The target is ferrous iron transport protein A from Actinomycetes.

Target sequence: MPVPDPAVPPSDPGPVGSPTTGSTEAPGPGPADRLRATAPGTRVVVRSRIVSGFTDTLGELRSCDGTVAVIDTRGGPAQVVVAHVVAMRIVPPPPPRRSQRVPPG

Starting nanobody, numbered sequentially along its chain: QVQLVESGGGLVQAGGSLRLSCAASGSIATTYEMGWYRQAPGKQRELVATIDIFYETDYADSVKGRFTISRDNAKNTVYLQMNSLKPEDTAVYYCRHVLLDGDYLEAYWGQGTQVTVSS

Predicted structure:
Amino acid sequence: MPVPDPAVPPSDPGPVGSPTTGSTEAPGPGPADRLRATAPGTRVVVRSRIVSGFTDTLGELRSCDGTVAVIDTRGGPAQVVVAHVVAMRIVPPPPPRRSQRVPPG
Amino acid sequence: QVQLVESGGGLVQAGGSLRLSCAASGSIATTYEMGWYRQAPGKQRELVATIDIFYETDYADSVKGRFTISRDNAKNTVYLQMNSLKPEDTAVYYCRHVLLDGDYLEAYWGQGTQVTVSS
């Protein structure tokens, strides 16, 4: 299984900067702990373990009670079980736009 | 405005190697996923390889073990190292970046670069 660890650059790191390989909880300060420490209102992408692999939740963190995080997604609020989180990153807001969402040509 | 520019294509003998690059320019939001797709004449465009924001990769079965995708976030650039090339790899290769735009994802495509593998 190819693993792109050597290509983890400082240019767009998550809040911790640690590489994540994806299938088990990392030792020490892991993504679940980073999510618990993330302020409400922060935009995040969170990867959770599921039976057949992983699923990503992207949106604005509404709340986290240490066990369940609620993330406001385009499809509505989503509940994320914090213990299943294997990766997360804080996503900065998009650059300012001059018009509505316009695909570049 | 976001523009994607592929480079590195060309003519190569079977068994040879090429390295494709695709740089995104303009005002770039965070890139969720970068990837390469290819289309041979008369065939549908197919996925070749992707690498996501967590550096997880996915490859078409036909290229596993021969192709390696990587990304450089500082340069907003995706690479495809293509080794042990076969005539069946002949195609136009397109890069694709999926950008995070607030609560949703938007895909952008490059213009394509020709790869020709002669027997």

All structures and outcomes here are computed predictions about the interface, and none has been checked by experiment.

## Design 1

What happens on mutating binder phenylalanine 54 to aspartate and tyrosine 104 to tryptophan? Phe54 lies against target Val45, Arg47, Ala87, Met88 and Arg89, and Tyr104 against target Arg74.

Prediction: The design ranks far worse than the start, which remains the reference, meaning the best design so far. No reliable pose emerges. A small, charged aspartate probably cannot replace the ring's packing, even beside arginines, though the tryptophan may share the blame.

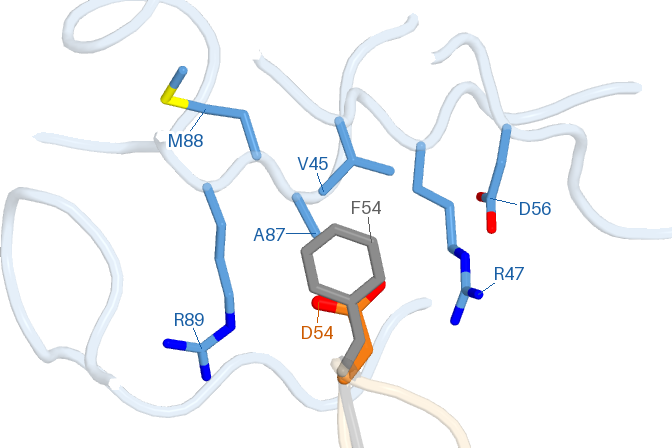
Binder phenylalanine 54 (gray) to aspartate (orange), with target residues including Val45, Arg47 and Arg89 in blue. Dashes in these pictures mark polar contacts in a single prediction; the discussion ignores those that don't recur across predictions.

## Design 2

How does the binder fare with isoleucine 53 to methionine and aspartate 58 to lysine? Ile53 touches target Val45 and Arg89, with a backbone hydrogen bond to the latter. Asp58 has no lasting contact.

Prediction: The modelled interface improves, and this becomes the reference. In a shifted pose, Met53 keeps both partners without the hydrogen bond, binder Tyr32 gains packing against target Asp56, and Lys58 stays free. Flexible methionine may let the loop settle better, but neither mutation is tested alone.

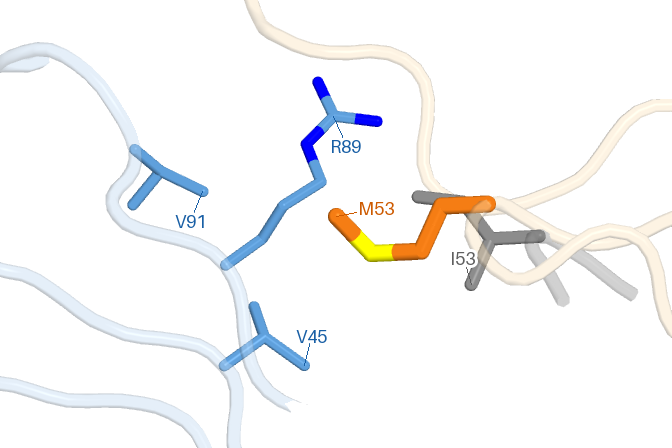
Binder isoleucine 53 to methionine, with target Val45, Arg89 and Val91.

## Design 3

What about binder phenylalanine 54 to histidine with tyrosine 108 to phenylalanine? Phe54 covers the target strands bearing Val45 and Met88, while Tyr108 has no regular partner.

Prediction: The pair scores far below the reference and cannot be placed with confidence. Histidine's smaller, more polar ring is the likelier cause, since only position 54 was in steady contact.

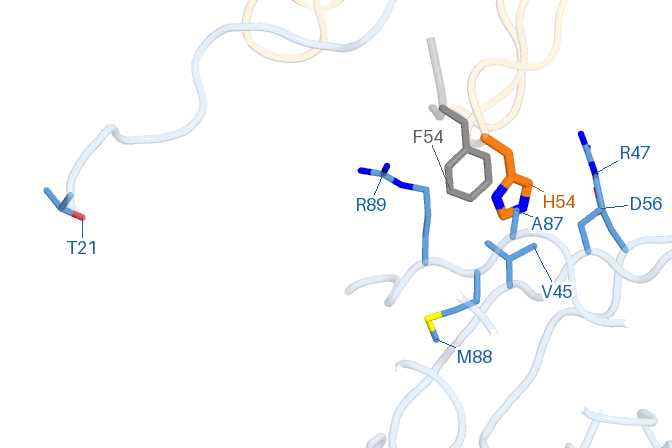
Binder phenylalanine 54 to histidine, with target Val45, Arg47, Met88 and Arg89.

## Design 4

What follows from binder glutamate 33 to lysine, leucine 100 to isoleucine and tyrosine 104 to glycine? Glu33 makes no stable contact, Leu100 rests on target Leu58 and Val91, and Tyr104 on target Arg74.

Prediction: Together they are predicted to boost binding, and all three enter the reference. The pose moves, with Ile100 keeping both hydrophobic partners, Gly104 only grazing target Leu58 and Arg74, and Lys33 unengaged. No new contact explains the gain.

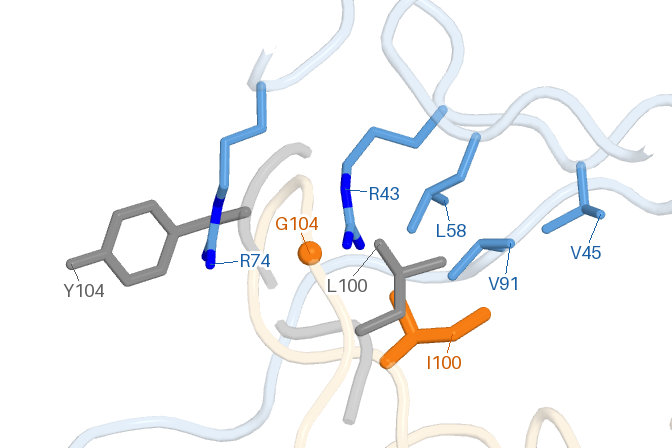
Binder leucine 100 to isoleucine and tyrosine 104 to glycine, with target Leu58, Arg74 and Val91.

## Design 5

How do binder tyrosine 32 to leucine, phenylalanine 54 to methionine and glutamate 56 to leucine combine? Tyr32 touches and hydrogen-bonds to target Asp56, Phe54 occupies the patch around target Val45, and Glu56 meets target Pro13.

Prediction: The modelled interface deteriorates sharply, leaving no dependable pose. Losing two aromatic rings and a hydrogen-bonding hydroxyl could account for it, although the effects cannot be separated.

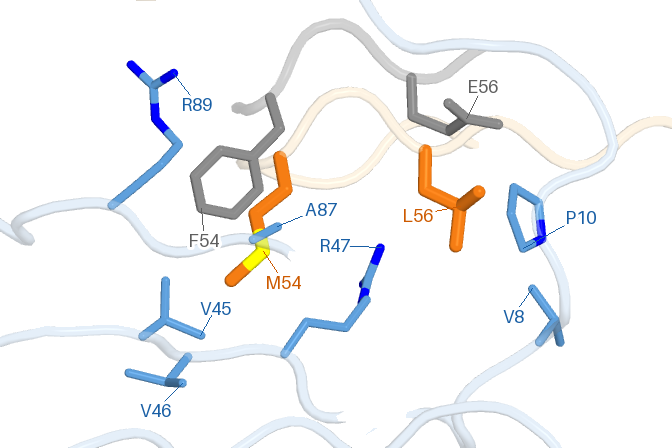
Binder phenylalanine 54 to methionine and glutamate 56 to leucine, with target Val45, Arg47 and Arg89.

## Design 6

What if binder alanine 29 to leucine accompanies phenylalanine 54 to histidine? Ala29 touches target Pro95, and Phe54 spans target Val45, Arg47 and Ala87 through Arg89.

Prediction: This ranks far worse. The binder shifts, with Leu29 and now Ile28 against target Pro95. His54 loses target Val45 but keeps the other partners, suggesting that a polar ring covers this patch less well.

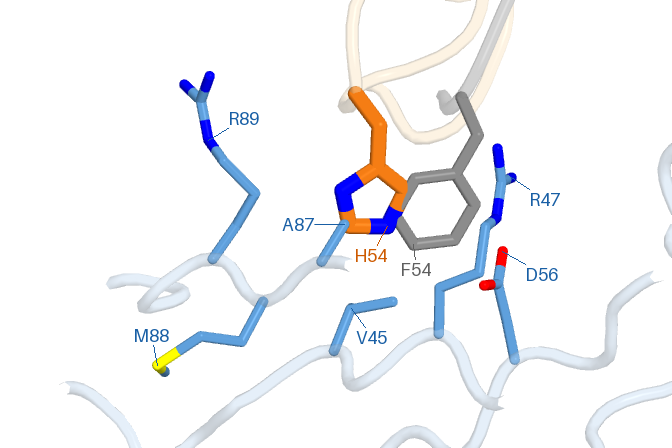
Binder phenylalanine 54 to histidine, with target Val45, Arg47 and Ala87.

## Design 7

What comes of binder arginine 96 to glutamine and isoleucine 100 to lysine? Arg96 has no persistent contact, whereas Ile100 sits against target Leu58 and Val91.

Prediction: The mutations are predicted to impair binding severely. Lys100 keeps target Leu58 and hydrogen-bonds to the backbone of target Asp56, but leaves Val91. The pose rearranges, adding some packing elsewhere while separating binder Met53 from target Arg89 and breaking binder Gly102's backbone hydrogen bond to target Arg43. A charge probably suits this hydrophobic spot poorly, though Gln96 may contribute.

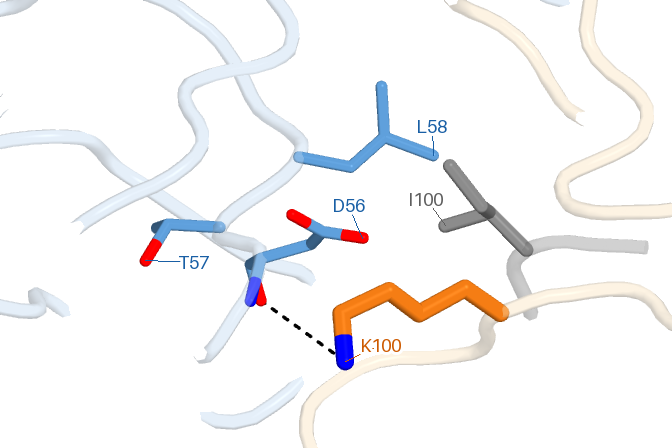
Binder isoleucine 100 to lysine, with target Asp56, Thr57 and Leu58.

## Design 8

Where do binder glutamate 56 to methionine and lysine 58 to isoleucine lead? In the current reference, both old residues touch target Pro13.

Prediction: The ranking hardly moves, so the reference stays. Ile58 keeps target Pro13, while Met56 turns to the target's own Phe54. Extra hydrophobicity here seems to offer little.

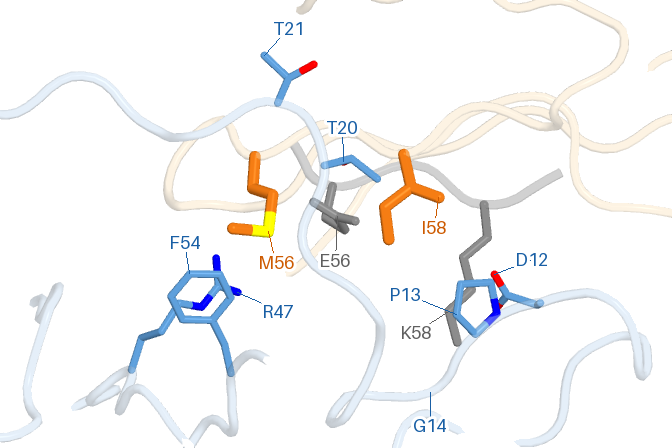
Binder glutamate 56 to methionine and lysine 58 to isoleucine, with target Pro13 and Phe54.

## Design 9

What is the effect of binder lysine 33 to histidine and aspartate 103 to serine? Lys33 lacks a steady partner, and Asp103 lies against target Arg74, forming a salt bridge.

Prediction: The design scores below the reference. Ser103 only brushes target Leu58 and Arg74, and His33 remains free. Binder Tyr32 and Leu105 reach target Pro13 in the altered pose, but apparently this does not make up for the lost hold on Arg74.

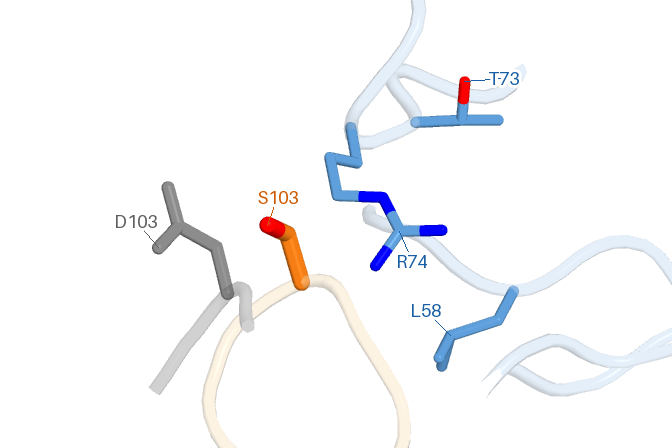
Binder aspartate 103 to serine, with target Leu58, Thr73 and Arg74.

## Design 10

How about binder tyrosine 55 to aspartate with aspartate 103 to leucine? Tyr55 makes no lasting contact, while Asp103 has its salt bridge to target Arg74.

Prediction: The pair is predicted to improve binding and is carried into the reference. The pose adjusts, and Leu103 nestles against target Arg43, Gly59 and Arg74. Arginine has a hydrocarbon stem as well as a charged tip, so broader packing may outweigh the salt bridge. Asp55 finds no partner but could help indirectly.

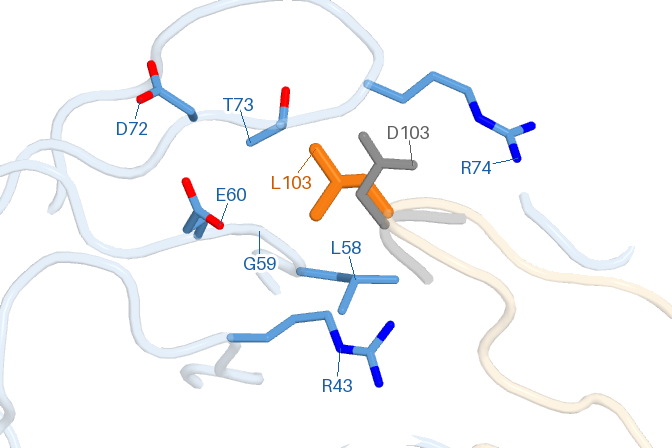
Binder aspartate 103 to leucine, with target Arg43, Gly59 and Arg74.

## Design 11

What do binder glycine 104 to valine and leucine 105 to tyrosine do? Gly104 skims target Leu58 and Arg74, and Leu105 leans on that same Leu58.

Prediction: The design scores about level with the reference and is not kept. Val104 meets target Arg74, Tyr105 retains target Leu58, and the shifted binder framework reaches target Pro9, Ser11 and Asp12. These additional contacts bring no evident net benefit.

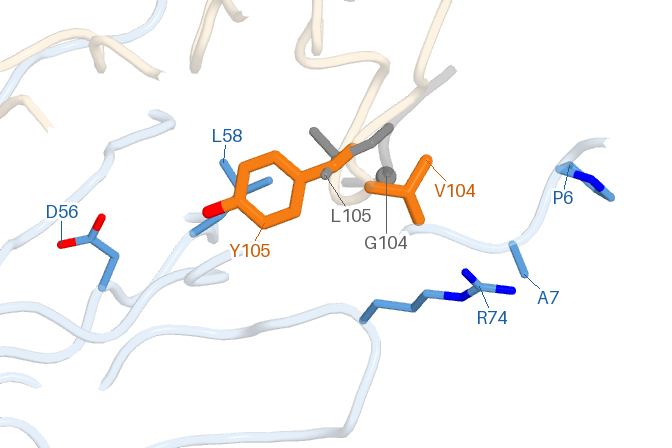
Binder glycine 104 to valine and leucine 105 to tyrosine, with target Leu58 and Arg74.

## Design 12

What results from binder alanine 29 to glutamate and aspartate 101 to glutamine? Ala29 now has no stable contact, and Asp101 only grazes target Arg74.

Prediction: Modelled binding is essentially unchanged, and the reference stands. In a shifted pose, Glu29 forms a salt bridge with target Arg43 and touches Pro94, Gln101 brushes that arginine, and binder Glu56 hydrogen-bonds to target Thr20. Such polar pairs may only repay the cost of shedding water.

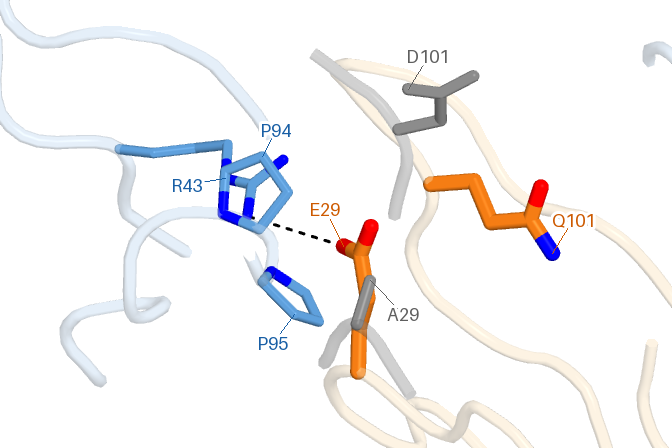
Binder alanine 29 to glutamate and aspartate 101 to glutamine, with target Arg43, Pro94 and Pro95.

## Design 13

How does the binder respond to lysine 33 to glutamine and leucine 103 to arginine? Lys33 is unengaged, and Leu103 contacts target Arg43, Gly59 and Arg74.

Prediction: It ranks about the same, and neither mutation is retained. As the pose moves, Gln33 stays free while Arg103 forms a salt bridge with target Glu60, hydrogen-bonds to the backbone of target Asp72 and lies along Asp72 through Arg74. This looks like a comparable way of holding the same loop.

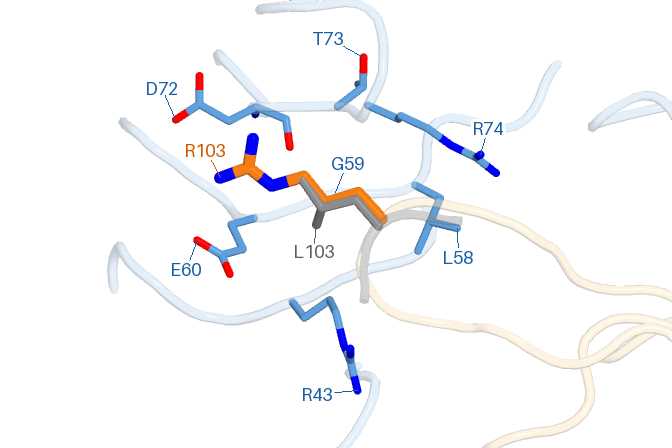
Binder leucine 103 to arginine, with target Glu60, Asp72, Thr73 and Arg74.

## Design 14

What happens with binder phenylalanine 54 to asparagine and leucine 103 to histidine? Phe54 covers the patch around target Val45, and Leu103 the one formed by target Arg43, Gly59 and Arg74.

Prediction: These mutations are predicted to diminish binding greatly, and the pose is uncertain. Making two hydrophobic contact residues polar plausibly weakens both patches, but their shares are unknown.

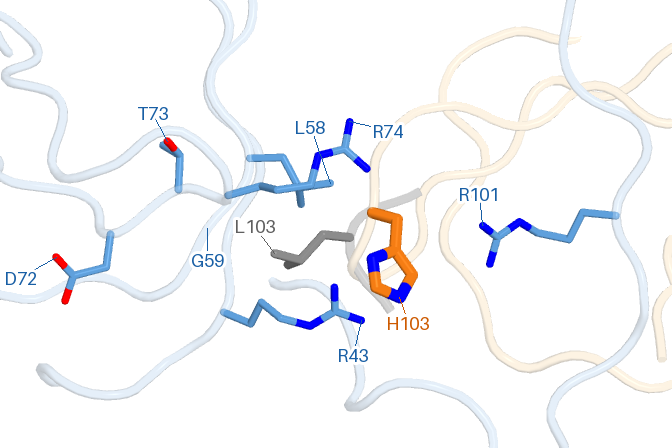
Binder leucine 103 to histidine, with target Arg43, Gly59 and Arg74.

## Design 15

What of binder tyrosine 32 to phenylalanine, isoleucine 100 to valine and alanine 107 to glycine? Tyr32 hydrogen-bonds to target Asp56, Ile100 touches target Leu58 and Val91, and Ala107 has no regular partner.

Prediction: The design scores far below the reference, with no trustworthy placement. Each mutation removes just a hydroxyl or a single carbon, yet the missing hydrogen-bond donor, shorter hydrophobic reach or looser loop could each matter.

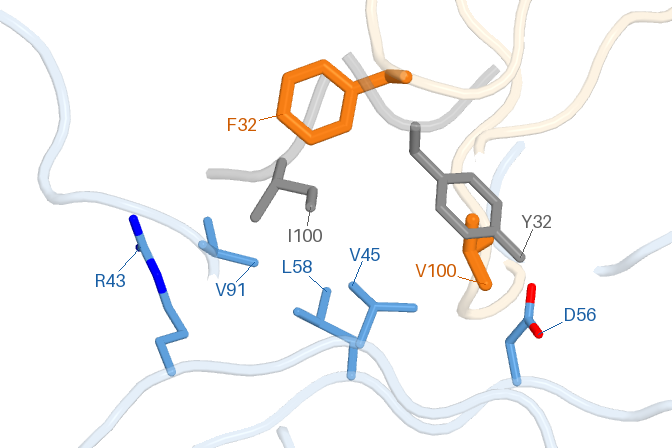
Binder tyrosine 32 to phenylalanine and isoleucine 100 to valine, with target Asp56, Leu58 and Val91.

## Design 16

How do binder lysine 58 to methionine and glycine 104 to alanine fare? Lys58 has no steady contact in this reference, and Gly104 scarcely reaches target Leu58 and Arg74.

Prediction: The modelled interface is about as good as before, and the reference holds. After a shift in pose, Met58 touches target Pro13 and Ala104 touches target Arg74. Both contacts are probably peripheral.

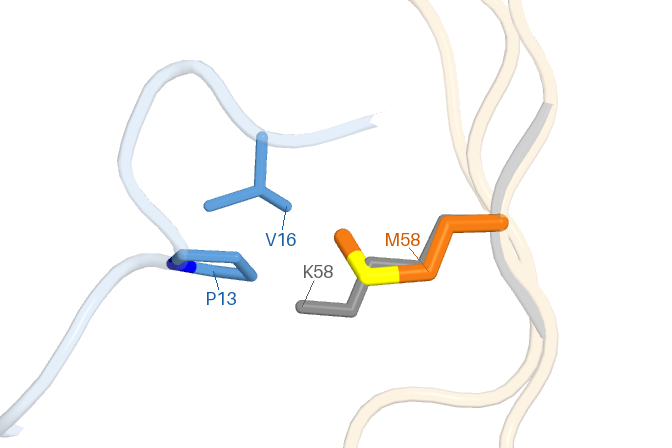
Binder lysine 58 to methionine, with target Pro13 and Val16.

## Design 17

What follows from binder phenylalanine 54 to tryptophan and glycine 102 to aspartate? Phe54 contacts target Val45, Arg47 and Ala87 through Arg89, and Gly102 makes a backbone hydrogen bond to target Arg43.

Prediction: The design ranks worse. Trp54 keeps every partner and adds a hydrogen bond to target Asp56, and Asp102 preserves the backbone bond. The pose shifts, gaining contacts with target Pro94 and Pro95 but parting binder Leu103 from target Arg43. Either larger side chain may disturb the fit, though the contacts do not settle it.

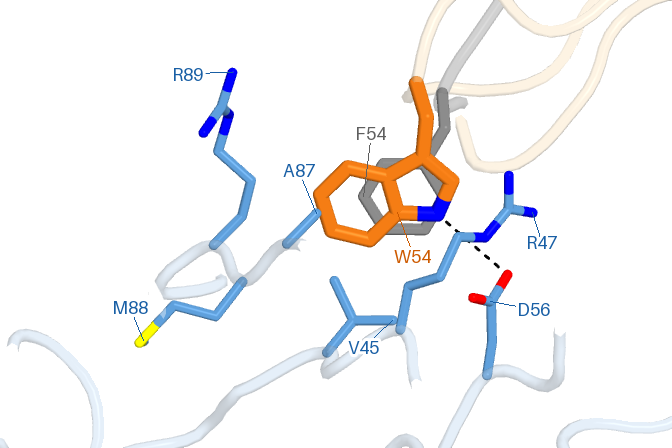
Binder phenylalanine 54 to tryptophan, with target Val45, Arg47, Asp56 and Arg89.

## What does this target want from a binder?

Design 10 is the overall best and ranks far better than the start. It combines the mutations of designs 2, 4 and 10: Lys33, Met53, Asp55, Lys58, Ile100, Leu103 and Gly104.

Final sequence: QVQLVESGGGLVQAGGSLRLSCAASGSIATTYKMGWYRQAPGKQRELVATIDMFDETKYADSVKGRFTISRDNAKNTVYLQMNSLKPEDTAVYYCRHVLIDGLGLEAYWGQGTQVTVSS

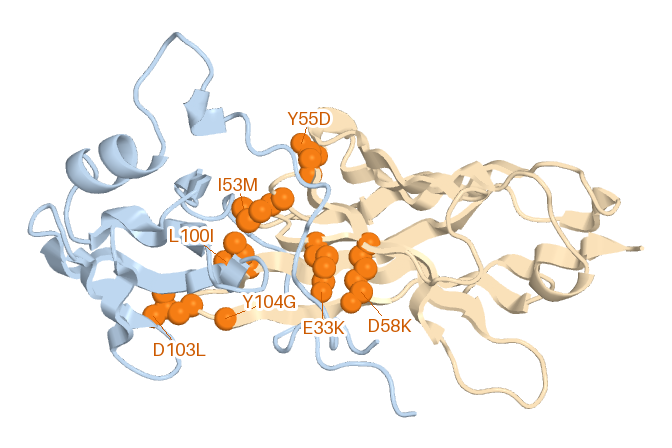
The final complex, with the target pale blue, the binder pale orange and side chains that differ from the start as orange spheres.

The predictions favor hydrophobic cover for the target's strands. In the binder's CDR2 loop, Phe54 lies over target Val45, Arg47 and Ala87 through Arg89, with Met53 alongside. In CDR3, Ile100 meets target Leu58 and Val91, and Leu105 also covers Leu58. Polar links accompany this packing: binder Tyr32 to target Asp56, binder Asp52 to target Arg47, and the backbone of binder Gly102 to target Arg43. At binder position 103, the favored designs have a side chain long enough to pack broadly around target Arg74, either leucine or arginine.

The predictions argue against replacing binder Phe54 or Tyr32, charging or shortening Ile100, and shrinking position 103 to serine, although each of these changes comes with other mutations. Extra contacts from binder positions 29, 56, 58 and 104 bring little predicted return.